Biochemist: The target is a helix-turn-helix protein from Bacillota, with this sequence: MIQERKVHENVELIRVAKGVTKKYIADKLGLSLQGYRHIGNGAVSLDVERLKIIADALGEDVKIFFKSELTDEVINRINNSIHNK

The starting design is a 69-residue minibinder: SEEEDPESVARNEALLRELLQDFIDEVKAGELSKADVRAMLEAAKDVGPGDPYYERMKAIVDAYLRQLQ

The two are predicted to dock like this:
Amino acid sequence: MIQERKVHENVELIRVAKGVTKKYIADKLGLSLQGYRHIGNGAVSLDVERLKIIADALGEDVKIFFKSELTDEVINRINNSIHNK
Amino acid sequence: SEEEDPESVARNEALLRELLQDFIDEVKAGELSKADVRAMLEAAKDVGPGDPYYERMKAIVDAYLRQLQ
Repeated sequence: MIQERKVHENVELIRVAKGVTKKYIADKLGLSLQGYRHIGNGAVSLDVERLKIIADALGEDVKIFFKSELTDEVINRINNSIHNK
Repeated sequence: SEEEDPESVARNEALLRELLQDFIDEVKAGELSKADVRAMLEAAKDVGPGDPYYERMKAIVDAYLRQLQ
């Protein structure tokens, strides 16, 4: 059985799916690009304050990052939009 | 570091409480299951200031979920 993905992994999946750069997210957080890279790869823990800023920057409800199924639903919506529209 | 600052810890705790309440509201609305919220709570272990805070939030969420069904 596949384990739930970590929050930072779901964040990166959505960022990539939406074509948003790490630099853009870093700017929204007030961090350097390397600062965001450490969050994205899990070397530095997220906190809720930063997570809410990331969710807003990506145009998604923050709750999706806490459940891989919700993240996957968003990714599927994005992929269908790109493919069909 | 800044993440150990008591004021920052308190702010992030308040934000997590708000988020968890939102999860509970989704269960009440039929948009999430209790199992969904428990899984989301497990994911939250890696978010915020640490284990004592997480354990308090877990107890609160468990109590809410028990009352719903």

Where do they meet?

Structural biologist: The binder's first two helices and the following loop cover the target's hydrophobic V48 and F66. Around them lie charged target residues, including D47, E49, K52, K63 and K67. Every structure and outcome here is a computational prediction, with no assay behind it.

Biochemist: What about a binder mutant with F to Y at position 23 and A to G at position 43?

Structural biologist: The predicted effect is negative. Both original residues touch the target's F66, and F23 also meets its K63. The mutant has no reliable pose. A buried hydroxyl or a helix loosened by glycine could be responsible.

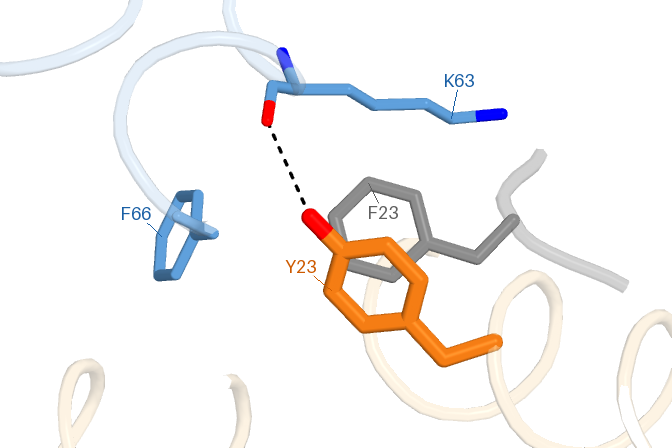
F to Y at position 23 near target K63 and F66, with the old side chain gray, the new one orange and target residues blue. Only one of the repeated predictions is pictured each time, with dashes for its possible hydrogen bonds; the text follows the consensus of the predictions, so the two can differ.

Biochemist: And L to N at position 16?

Structural biologist: Predicted affinity falls sharply. In helix 1, L16 rests against the target's V48. No dependable pose emerges, but polar asparagine probably covers that valine poorly.

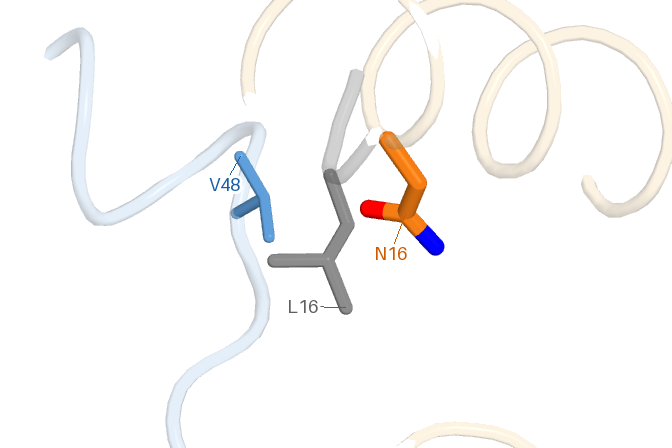
L to N at position 16, overlaid on the earlier pose beside target V48.

Biochemist: What does N to E at position 12 do?

Structural biologist: Predicted affinity rises greatly, and this becomes the template, the design that further mutations build on. Like asparagine, glutamate touches the target's D47 and hydrogen-bonds to the backbone of its V48 and E49. It also packs against V48, while binder A39 and V47 gain contacts with target K67 and L51, respectively. A carboxylate accepts backbone hydrogen bonds well, which may outweigh repulsion from the nearby acids.

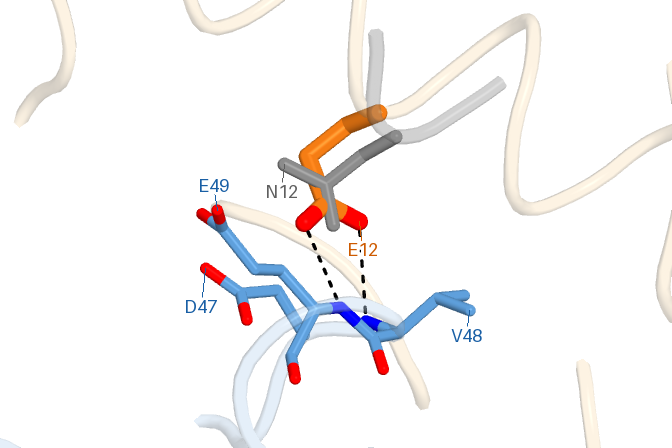
N to E at position 12 beside target D47, V48 and E49.

Biochemist: A to P at position 43?

Structural biologist: That is predicted to be strongly deleterious. Alanine sits against the target's F66, and proline likely distorts helix 2 there, though the mutant cannot be placed with confidence.

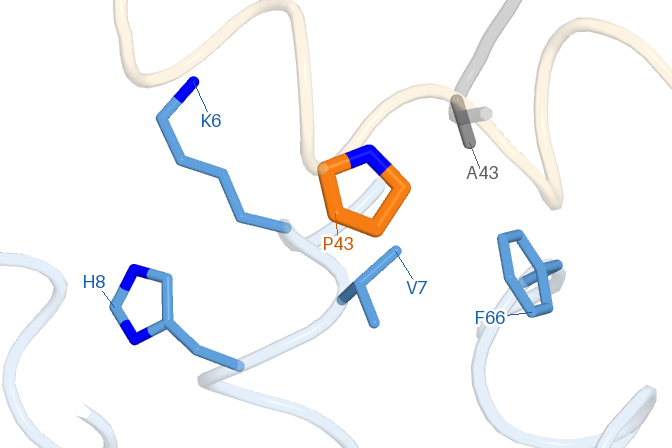
A to P at position 43, overlaid on the earlier pose near target K6, V7, H8 and F66.

Biochemist: How about L to M at position 15?

Structural biologist: The predicted effect is strongly negative. Methionine keeps leucine's contacts with target V48 and E49 and adds K52, while binder A39 loses target K67. These small changes don't explain so large a drop.

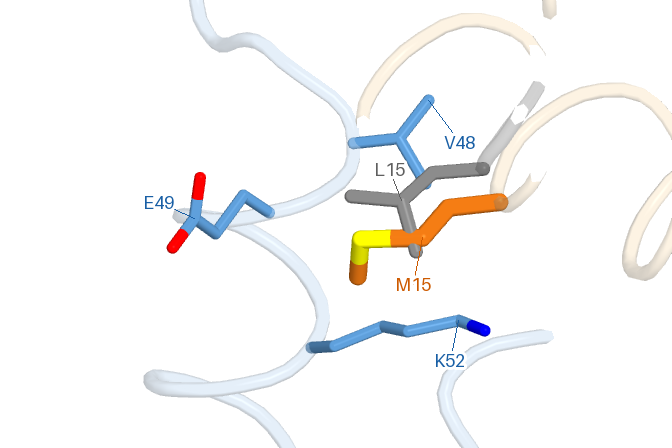
L to M at position 15 beside target V48, E49 and K52.

Biochemist: Take E to Y at position 12, L to G at 15, E to K at 26 and A to M at 44.

Structural biologist: Predicted affinity falls steeply. Tyrosine still touches target V48 but loses the backbone hydrogen bonds, and glycine gives up most of leucine's packing. Lysine turns a salt bridge with target K63 into a pairing of like charges, while methionine retains contact with target F66. No single mutation can be blamed.

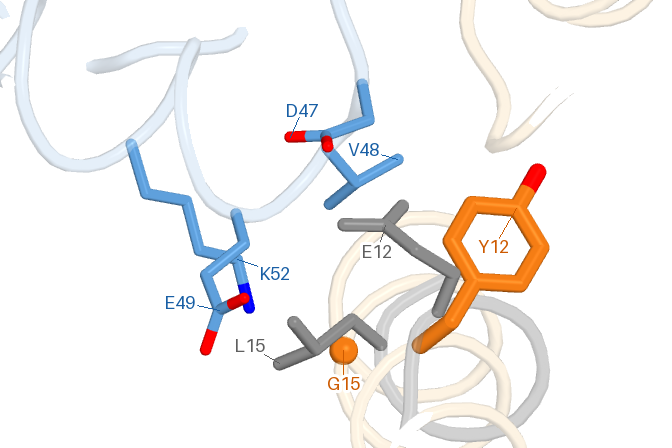
E to Y at position 12 and L to G at 15 near target D47, V48, E49 and K52.

Biochemist: And M to E at position 40 with V to I at 47?

Structural biologist: The pair is predicted to be highly deleterious. M40 lies against target F66 and K67, and the binder's loop residue V47 nestles among target V7, D47, V48, L51 and F66. Without a trustworthy pose, buried charge and crowding are only possibilities.

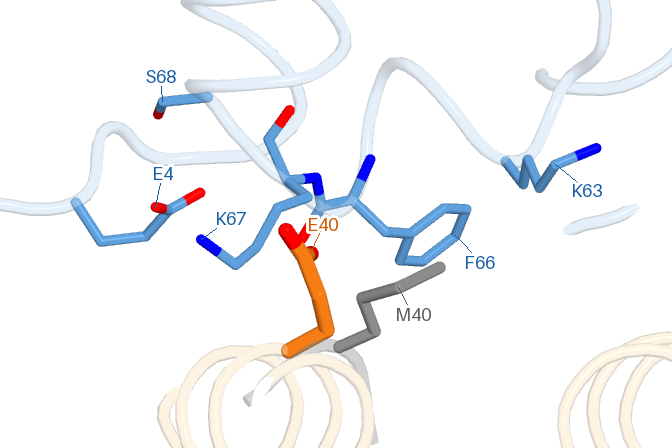
M to E at position 40, overlaid on the earlier pose near target K63, F66 and K67.

Biochemist: What about E to F at position 4 and D to Q at 46?

Structural biologist: The predicted effect is positive, and both enter the template. Position 4 has no stable target contact before or after. D46, ending helix 2, only grazes target L46, whereas glutamine packs against target K6 and V7 and hydrogen-bonds to the V7 backbone. Its longer reach plausibly helps, although neither mutation appears alone.

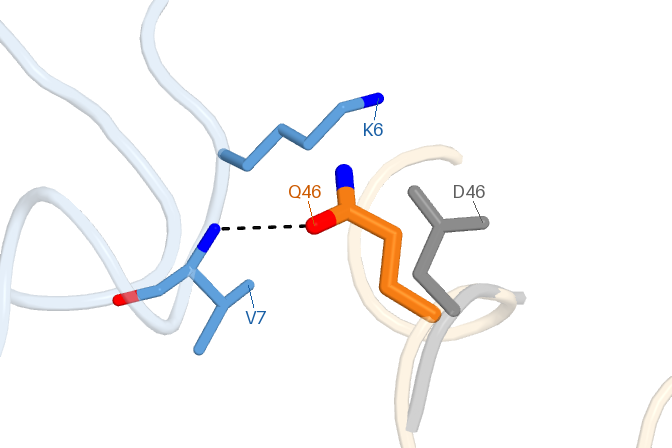
D to Q at position 46 beside target K6 and V7.

Biochemist: R to K at position 11, L to N at 15, E to K at 26 and M to A at 40?

Structural biologist: Predicted affinity falls a long way. K11 preserves the salt bridge to target E49, but K26 puts like charge beside target K63. Of the target residues previously covered, asparagine keeps only V48 and alanine only F66. The binder shifts, and its Q46 loses hold of target V7.

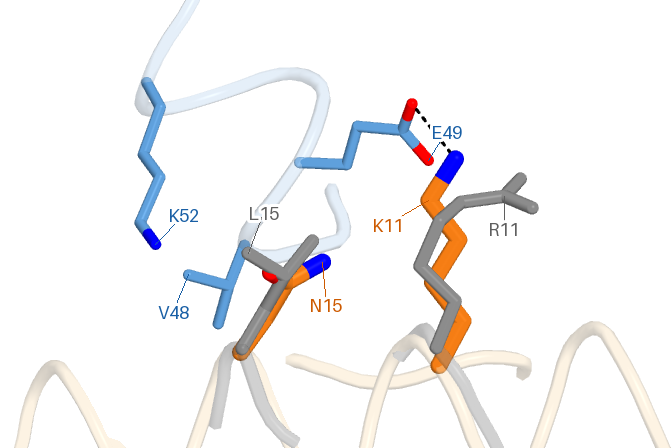
L to N at position 15 and R to K at 11 near target V48, E49 and K52.

Biochemist: How does L to Q at position 16 fare with L to F at 19?

Structural biologist: The predicted effect is very negative. These leucines cover target V48 and F66, respectively. The mutant's placement is uncertain, but either added polarity or added bulk could spoil this face of helix 1.

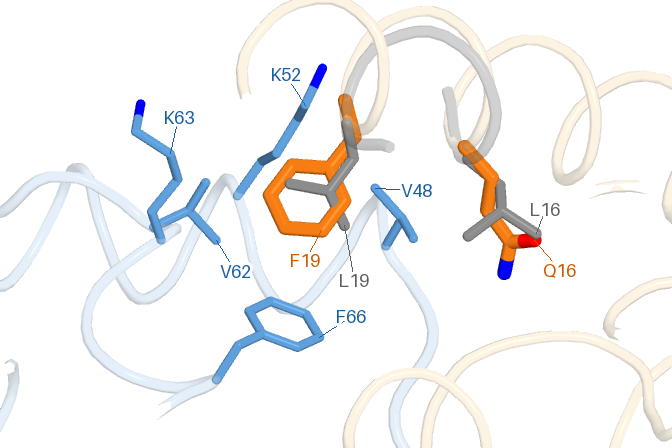
L to F at position 19 and L to Q at 16 near target V48, V62 and F66.

Biochemist: And M to Q at position 40 with A to I at 43?

Structural biologist: Predicted affinity drops sharply. In this template, M40 spans target K63, F66, K67 and L70, with binder A43 also against F66. No reliable pose results; glutamine may be too polar, or isoleucine too large.

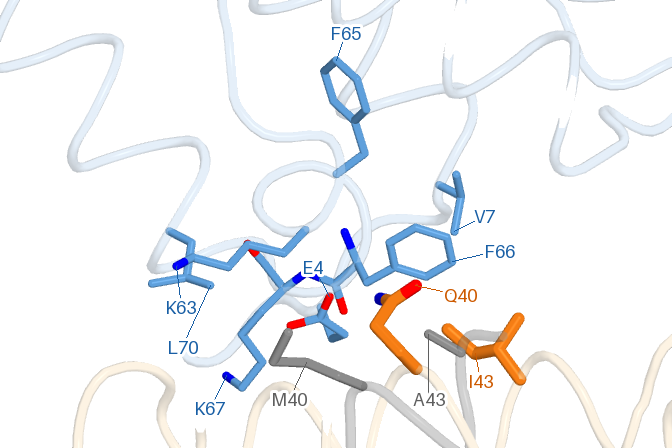
M to Q at position 40 and A to I at 43, overlaid on the earlier pose near target V7, F66, K67 and L70.

Biochemist: M to L at position 40 with Q to L at 46?

Structural biologist: This mutant is predicted to be strongly deleterious. Its pose is unresolved, but leucine's side chain cannot hydrogen-bond to the target's V7 backbone, and its branching may fit poorly where methionine lies across target F66.

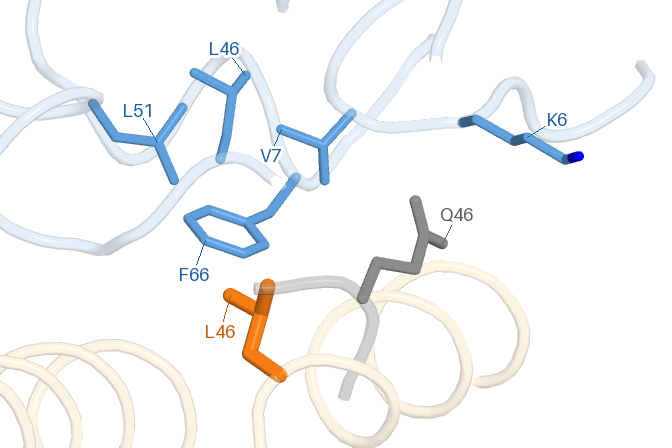
Q to L at position 46 near target K6, V7, L46, L51 and F66.

Biochemist: What does A to I at position 39 do?

Structural biologist: It is predicted to be about neutral, so the template stays. Isoleucine keeps helix 2 against target K67 and also reaches target E4, but binder L32 loses target L70, perhaps offsetting that.

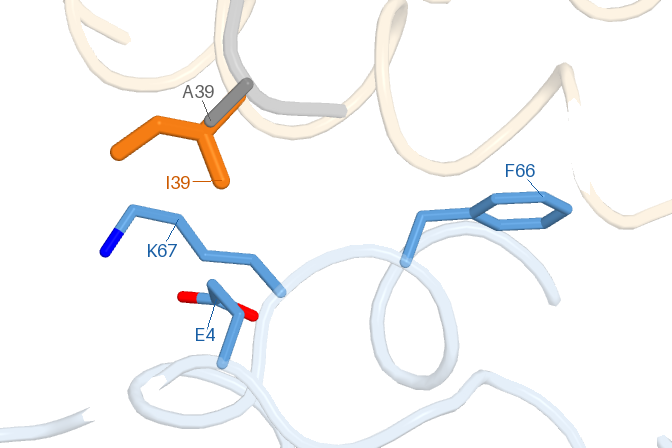
A to I at position 39 near target E4, F66 and K67.

Biochemist: And E to R at position 26 with V to P at 47?

Structural biologist: Predicted affinity falls heavily. Arginine trades the salt bridge with target K63 for one with target D61, while staying near that positive lysine. Proline touches target S45 in place of V7, D47, V48 and F66, probably leaving hydrophobic surface uncovered.

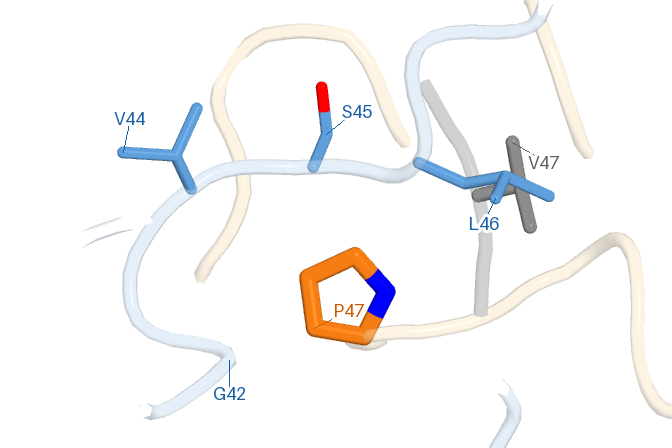
V to P at position 47 near target G42, V44, S45 and L46, with the old binder overlaid on the new pose.

Biochemist: Take L to E at position 16, F to Y at 23, A to G at 39 and A to L at 44.

Structural biologist: The predicted effect is strongly negative. The original residues pack against target V48, K63, F66 and K67, and the mutant has no convincing pose. Charge beside V48 or crowding around F66 might contribute.

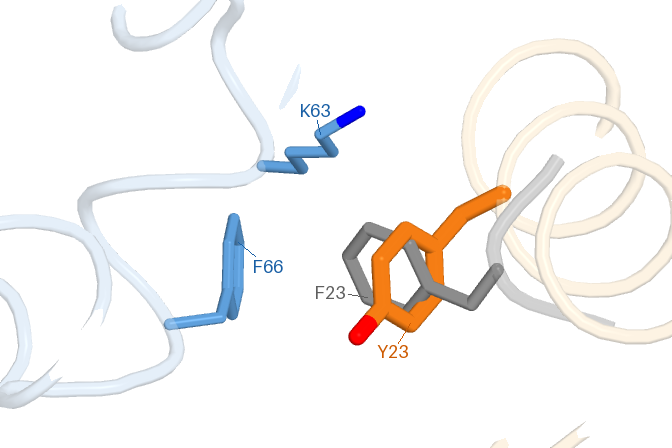
F to Y at position 23, overlaid on the earlier pose beside target K63 and F66.

Biochemist: F to W at position 23, E to D at 26, M to K at 40 and G to A at 48?

Structural biologist: Together they are predicted to be very deleterious. In the template, the first three all contact target K63, F23 and M40 cover target F66, and G48 hydrogen-bonds through its backbone to target S45 and L46. With no dependable mutant pose, the cause stays open.

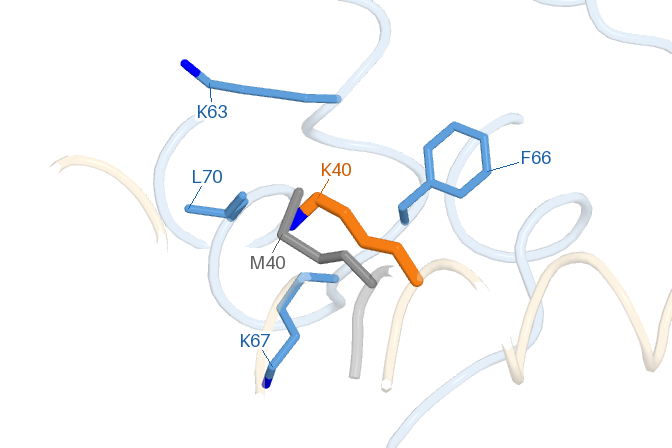
M to K at position 40, overlaid on the earlier pose near target K63, F66, K67 and L70.

Biochemist: E to K at position 2, D to G at 22, S to T at 33 and A to I at 39?

Structural biologist: These are predicted to be beneficial, and all join the template. E2 has no lasting contact, but lysine forms salt bridges with target D47 and E49 and lies against target R50 despite their like charges. Positions 22 and 33 still make no steady contact, and I39 again adds target E4. Binder L15 and E26 lose packing against target K52 and K63. Since I39 alone is about neutral, K2 is the likeliest contributor, though it is not isolated.

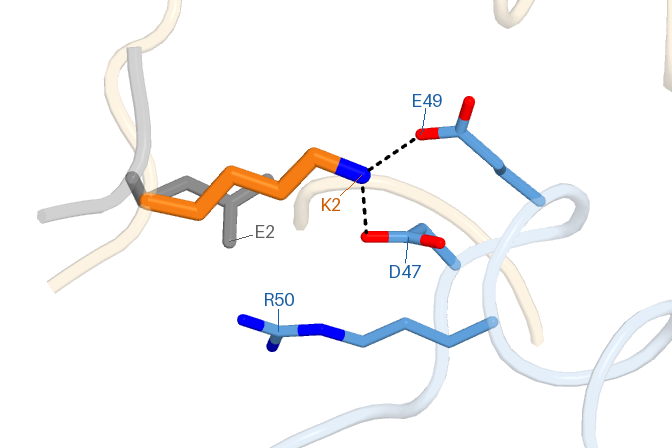
E to K at position 2 beside target D47, E49 and R50.

Biochemist: What about Y to E at position 64?

Structural biologist: Predicted affinity falls. Neither residue, in helix 3, holds a target contact. Binder G48 loses its hydrogen bond to target S45, and binder E26 regains packing on target K63 but nears the acidic D61. The effect may be indirect, through the binder's fold.

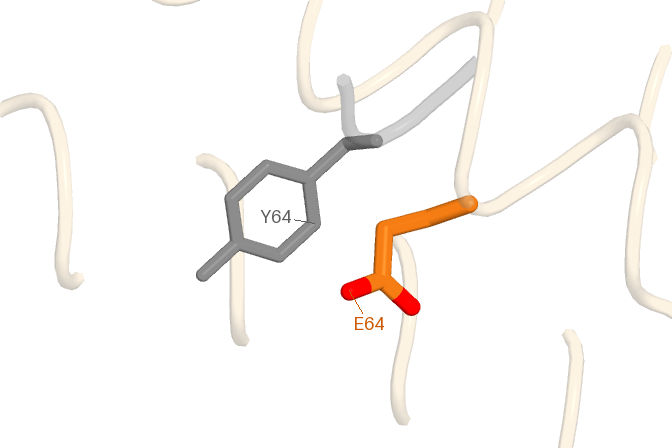
Y to E at position 64, with the old binder overlaid on the new pose and no target residue close enough to draw.

Biochemist: Which design comes out best?

Structural biologist: The current template, whose predicted affinity is far above the start's. It carries K2, F4, E12, G22, T33, I39 and Q46: SKEFDPESVAREEALLRELLQGFIDEVKAGELTKADVRIMLEAAKQVGPGDPYYERMKAIVDAYLRQLQ

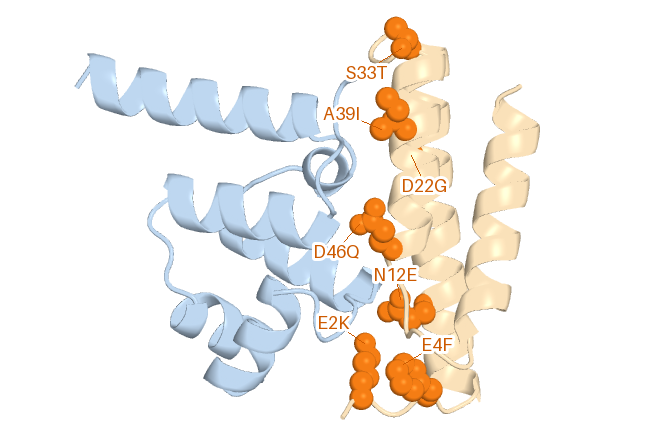
The final complex, with the target pale blue, the binder pale orange and side chains that differ from the start as orange spheres.

Biochemist: So what does this target want from a binder?

Structural biologist: The predictions favor a close-fitting hydrophobic cover for the target's V48 and F66: leucines at binder positions 15, 16 and 19, phenylalanine at 23, methionine at 40, small alanines at 43 and 44, and valine at 47. Around that, they favor hydrogen bonds to the target's backbone from E12, Q46 and G48. At the rim they favor complementary charges, with binder K2 and R11 near the target's acids, and binder E18, E26 and D36 facing its lysines. They disfavor polar or bulkier replacements in the central patch, proline at 43 or 47, and positive charge at 26, though much of that evidence comes from combined mutations.